Interviewer: The target is a Brassica bifunctional inhibitor/plant lipid transfer protein/seed storage helical domain-containing protein.

Target sequence: MAKDIVKPCLRGVPGQMPTLDCCVAIVDADRQAIGTQGRQDLCECYKAAIKSSPYNKIINFPQLCRIPLAVPMSPTIDCKTIR

Starting minibinder: NPLSGLEPVPEDSPEWRRLVRFARRLARRNGVDPERVARAAELPDAEIDSLPPAQALILRIAAHIQRSVERNGYLSERGVEYLRERLREIERAQ

All structures and outcomes here are computed, not measured in experiments.

The first mutant is L3F, at a binder loop leucine touching the target's Ile34. Does it bind better or worse than the parent sequence?

Designer: Neither; predicted binding is about the same, so Leu3 stays. Phe3 only grazes the target's Arg39, suggesting that the ring finds little to grip.

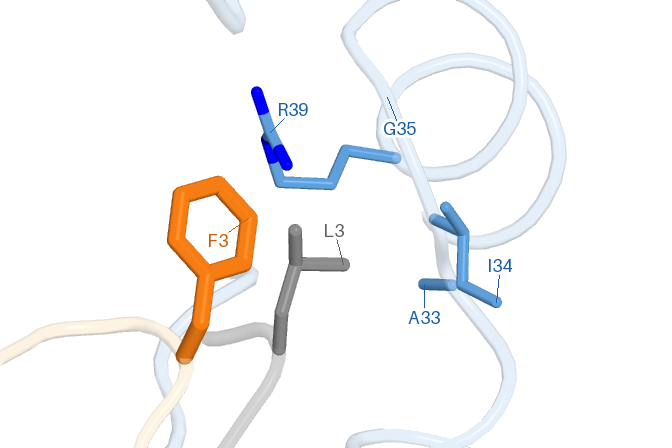
L3F with target Ile34 and Arg39, showing the old side chain in gray, the new in orange and target residues in blue. Throughout, dashed lines are the polar contacts of just the one model drawn; some don't hold up in repeat predictions, and the text doesn't count them.

Interviewer: The binder's Ser68, in helix 4, has no consistent target contact. Would S68R make binding worse or better?

Designer: Better, by prediction, and it joins the parent sequence. Arg68 forms a salt bridge with the target's Asp28, probably reaching a charge too distant for serine.

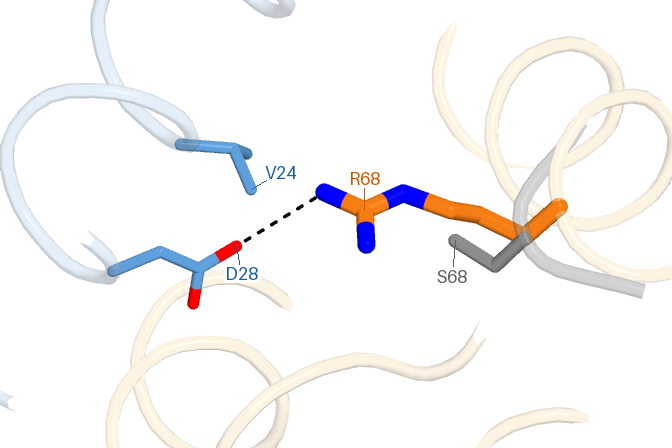
S68R with target Val24 and Asp28.

Interviewer: Tyr82, in binder helix 5, lies against the target's Cys23, Val24, Val27 and Ile67 and hydrogen-bonds to its Cys65 backbone. Is Y82Q at least as good as the parent sequence?

Designer: No, it is predicted to fall far short. The mutant cannot be placed reliably on the target. Polar glutamine probably suits this hydrophobic patch poorly.

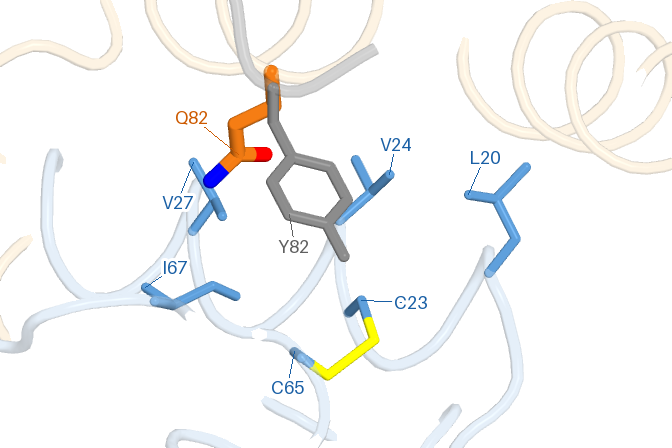
Y82Q laid onto the earlier design's pose, with target Cys23, Val24, Val27, Cys65 and Ile67.

Interviewer: The binder's neighboring Leu83 touches the target's Leu20 and Val24. Does L83V give better affinity?

Designer: No, far poorer predicted affinity, with no dependable binding arrangement. Valine may be too short to reach those residues, and it is less favorable in a helix.

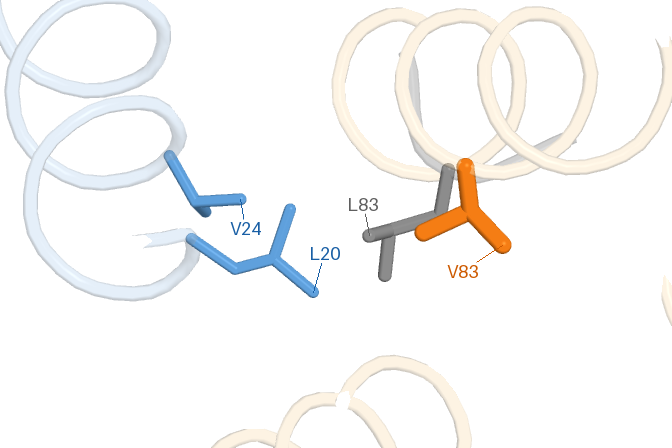
L83V with target Leu20 and Val24.

Interviewer: Glu89, in binder helix 5, forms a salt bridge with the target's Arg66. Does E89Y make a weaker binder?

Designer: Yes, weaker as modelled, and its placement becomes uncertain. Losing the charge pairing is the likely cost, so Glu89 stays.

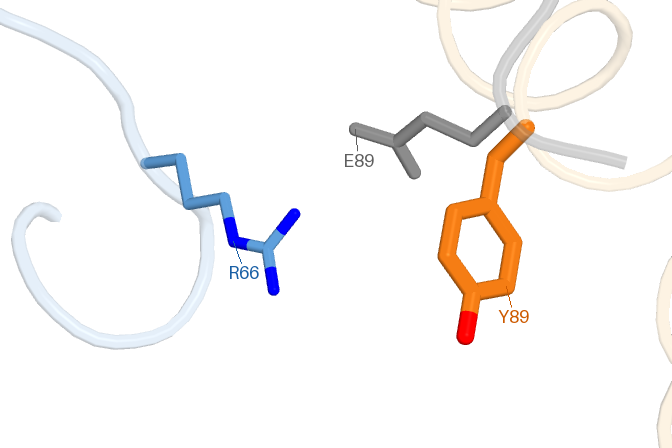
E89Y with target Arg66.

Interviewer: Arg78, in binder helix 5, touches the target's Val27, pairs with its Asp30, hydrogen-bonds to its Pro68 backbone and sits near its Arg31. Does R78S bind better or worse?

Designer: Better; predicted binding improves, and the mutation is kept. Ser78 rests against the target's Val27 and Arg31 and hydrogen-bonds to its Asp28. Binder Leu6 shifts from target Arg31 and Ile34 to Asp28, while binder Leu83 leaves target Val24. The new bond and relief of repulsion between arginines may outweigh the losses.

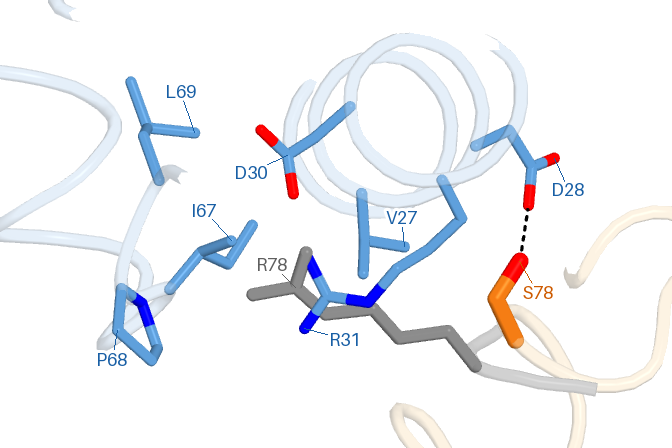
R78S with target Val27, Asp28, Asp30, Arg31 and Pro68.

Interviewer: In this parent sequence, Leu83 touches only the target's Leu20. Would L83V be worse or better here?

Designer: Far worse again, in the prediction. Val83 holds no lasting target contact, and binder Tyr82 trades target Val27 for Leu20. Leucine's reach appears to matter.

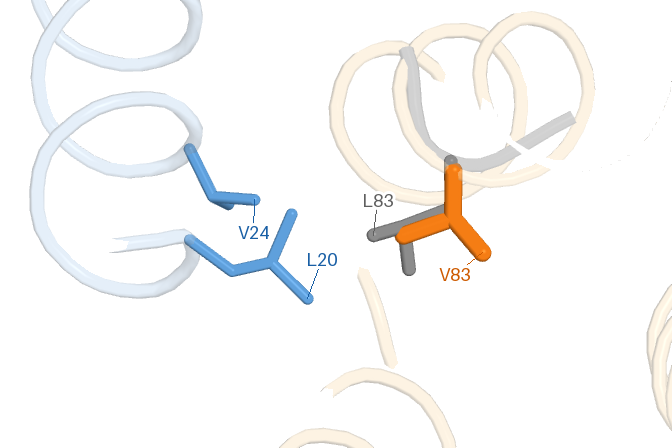
L83V with target Leu20 and Val24.

Interviewer: Gly5, in a binder loop, brushes the target's Arg31. Does G5N at least equal the parent sequence?

Designer: Yes, it is predicted to match it, though it is not adopted. Asn5 just skims the target's Gln32, apparently exchanging one marginal contact for another.

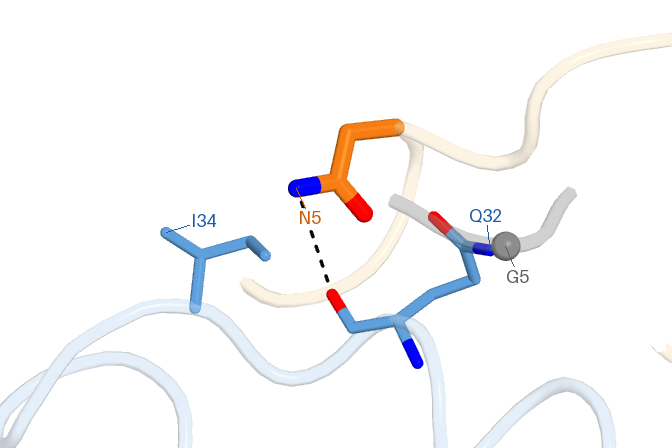
G5N with the old binder laid onto the new pose, beside target Gln32 and Ile34.

Interviewer: Binder Tyr82 still covers the target's Cys23, Val24, Val27, Cys65 and Ile67, with its hydrogen bond to the Cys65 backbone. Does Y82N improve affinity?

Designer: No, computed affinity is far poorer, and no trustworthy complex emerges. As with glutamine, an amide seems a poor cover for this nonpolar surface.

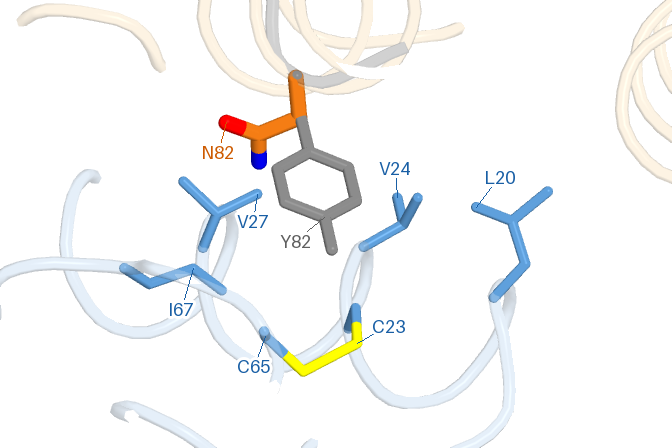
Y82N laid onto the earlier design's pose, with target Cys23, Val24, Val27, Cys65 and Ile67.

Interviewer: Gly79, in binder helix 5, lightly contacts the target's Val24 and Asp28. Does G79D weaken binding?

Designer: Yes, predicted binding is much weaker, and the bound position is unclear. Aspartate probably crowds a tight space while bringing negative charge next to the target's Asp28.

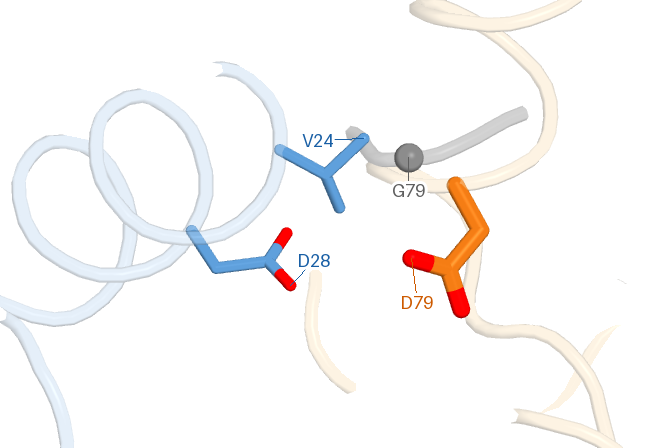
G79D laid onto the earlier design's pose, with target Val24 and Asp28.

Interviewer: Y82V replaces the binder tyrosine that spans the target's hydrophobic patch and bonds to its Cys65 backbone. Does it bind better or worse?

Designer: Neither; the prediction is about level, and Tyr82 stays. Val82 loses that bond but still touches the target's Cys23, Val24 and Val27. Salt bridges appear from binder Arg68 to target Asp21 and from binder Glu81 to target Arg31, while binder Leu6 and Ser76 let go of target Asp28. Nonpolar contact and the new charge pairs may compensate.

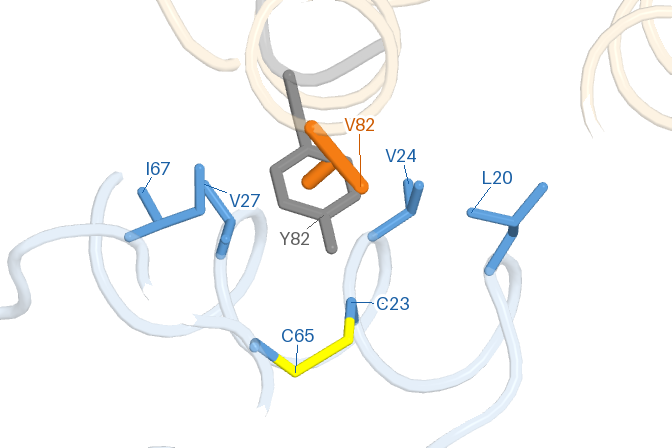
Y82V with target Cys23, Val24, Val27, Cys65 and Ile67.

Interviewer: Arg67, in binder helix 4, makes only glancing contact with the target's Asp21. Would R67D hurt or help?

Designer: Neither, as computed, so the parent sequence stands. Asp67 has no regular target partner, and binder Ser78 and Tyr82 lose touch with target Arg31 and Val27, respectively. Arg67 seems to contribute little here.

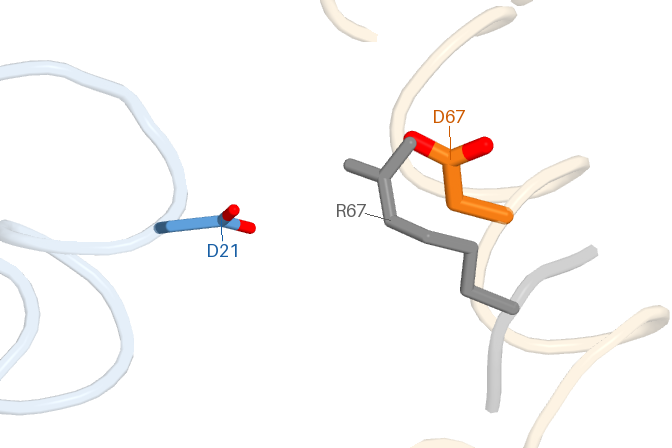
R67D with target Asp21.

Interviewer: His64, in the same binder helix, touches the target's Asp21 and Val24 and hydrogen-bonds to that aspartate. Does H64F clear the bar set by the parent sequence?

Designer: Yes, it is predicted to surpass it, and is carried forward. Phe64 lies against the target's Leu20, Asp21 and Val24. Binder Arg68 gains a salt bridge to target Asp21, binder Leu6 meets target Arg31, and binder Tyr82 leaves target Val27. The nonpolar ring probably fits this surface better, while arginine takes over the polar role.

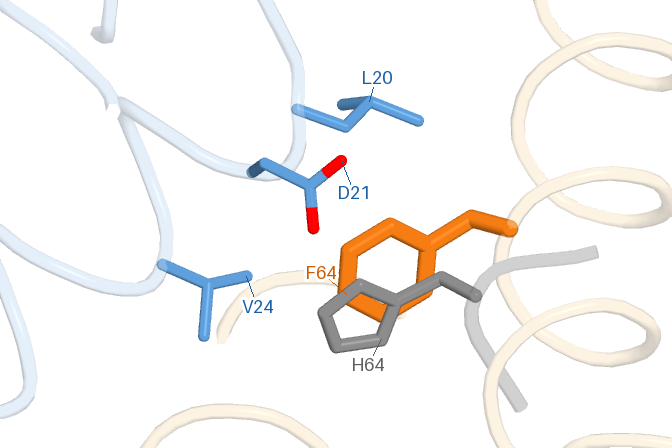
H64F with target Leu20, Asp21 and Val24.

Interviewer: Pro34, in binder helix 2, has no persistent target contact. Does P34A give better affinity?

Designer: No, about equal predicted affinity, and it is not kept. Ala34 finds no partner either, presumably being too far from the interface.

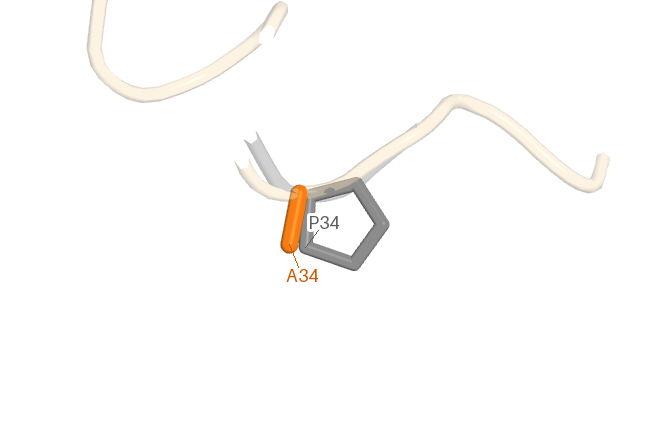
P34A, with no target residue near enough to draw.

Interviewer: Binder Gly79 still just brushes the target's Val24 and Asp28. Does G79N make a weaker binder?

Designer: Yes, weaker by prediction. Asn79 hydrogen-bonds to target Asp28 and binder Tyr82 regains target Val27, but binder Arg68 loses its bridge to target Asp21. Accommodating the larger side chain may cost more than its bond returns.

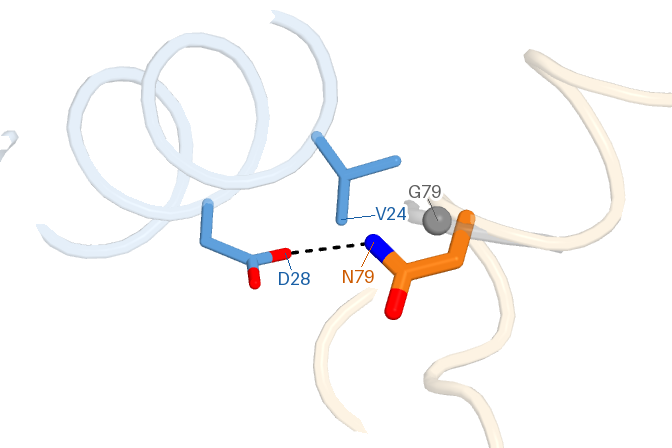
G79N with target Val24 and Asp28.

Interviewer: G79A changes that same glycine beside the target's Val24 and Asp28. Does it bind better or worse?

Designer: Better; modelled binding improves, and this becomes the parent sequence. Ala79 nestles against target Val24, and binder Arg86 gains contact with target Arg66. A methyl group likely fills a gap too small for aspartate or asparagine, and may steady the helix.

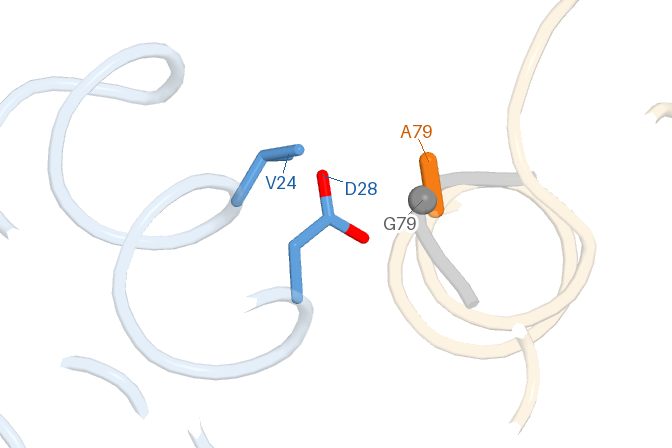
G79A with target Val24 and Asp28.

Interviewer: Binder Tyr82 now touches the target's Cys23, Cys65 and Ile67, still bonded to the Cys65 backbone. Would Y82I make binding worse or better?

Designer: Far worse, as predicted. Ile82 contacts target Cys23, Val24, Val27 and Ile67, and binder Glu81 pairs with target Arg31. The backbone bond goes, as do binder Ser76's bond to target Asp28 and binder Arg86's contact with target Arg66. Valine loses the same hydrogen bonds without penalty in an earlier parent sequence, so the contacts don't fully explain this drop.

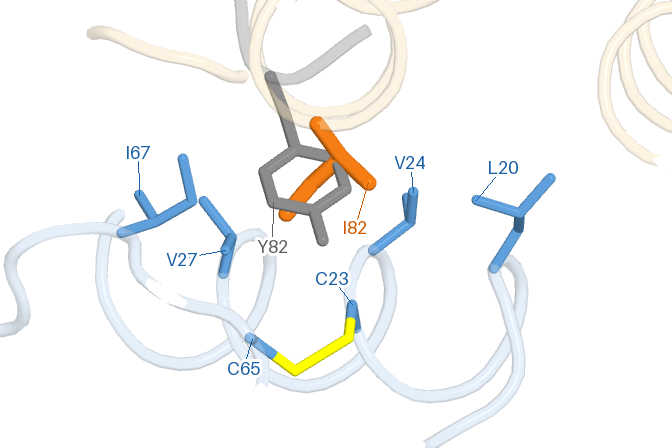
Y82I with target Cys23, Val24, Val27, Cys65 and Ile67.

Interviewer: Ser76, in binder strand 2, hydrogen-bonds to the target's Asp28. Is S76T at least as good?

Designer: No, it falls short in the prediction. Thr76 keeps the bond and binder Glu81 pairs with target Arg31, but binder Ser78, Tyr82 and Arg86 lose contact with target Val27, Ile67 and Arg66, respectively. The extra methyl may nudge helix 5 out of position.

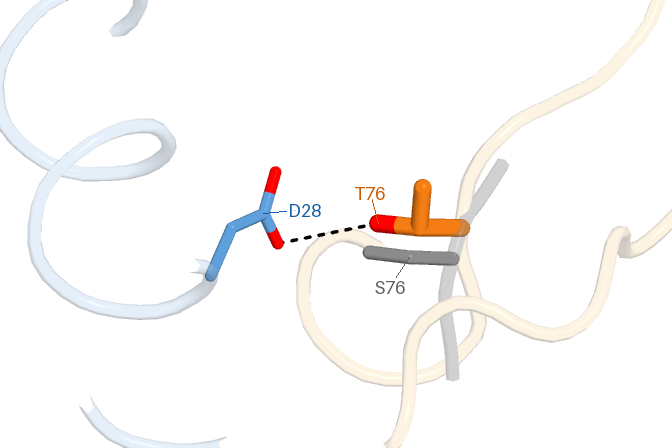
S76T with target Asp28.

Interviewer: Glu7, in a binder loop, has no sustained target contact. Does E7M raise affinity?

Designer: No, expected affinity is about equal, so Glu7 stays. Met7 doesn't engage the target either, which probably explains the indifference.

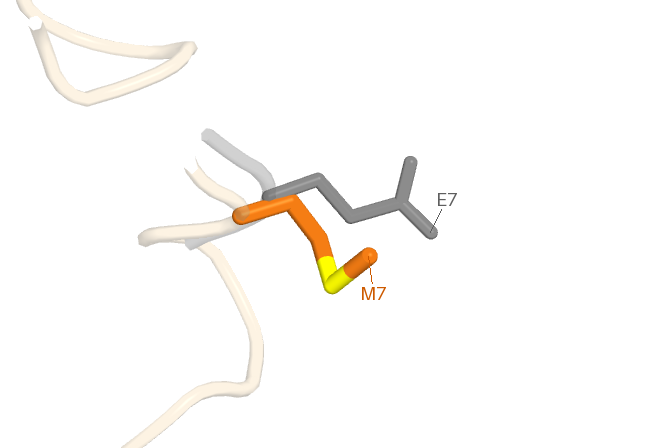
E7M, with no target residue near enough to draw.

Interviewer: Which design is best overall?

Designer: The one carrying H64F+S68R+R78S+G79A. It is predicted to bind far better than the start, with a confidently modelled interface.

Final sequence: NPLSGLEPVPEDSPEWRRLVRFARRLARRNGVDPERVARAAELPDAEIDSLPPAQALILRIAAFIQRRVERNGYLSESAVEYLRERLREIERAQ

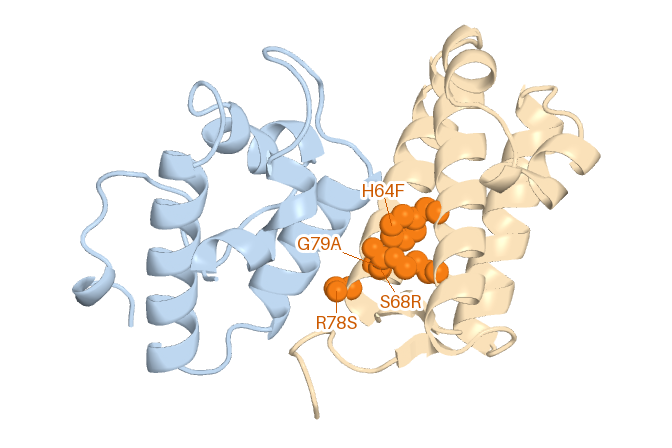
The final complex, with the target in pale blue, the binder in pale orange and side chains that differ from the start as orange spheres.

Interviewer: What does this target want from a binder?

Designer: The predictions favor nonpolar cover for the target's Leu20 and Val24, supplied by the binder's Ile61, aromatic Phe64, small Ala79 and full-length Leu83. They favor tyrosine at binder position 82, touching the target's Cys23, Cys65 and Ile67 and bonding to its Cys65 backbone.

Around that core, they favor complementary charges, with binder Arg68 facing target Asp21 or Asp28 and binder Glu89 facing target Arg66. Serines at binder positions 76 and 78 provide compact hydrogen-bond partners for target Asp28.

On the binder, the predictions argue against arginine at 78, aspartate or asparagine at 79, threonine at 76, valine at 83 and tyrosine at 89. They also disfavor amides at 82, where hydrophobicity alone is no guarantee: valine is tolerated in one parent sequence, while isoleucine fares far worse in another.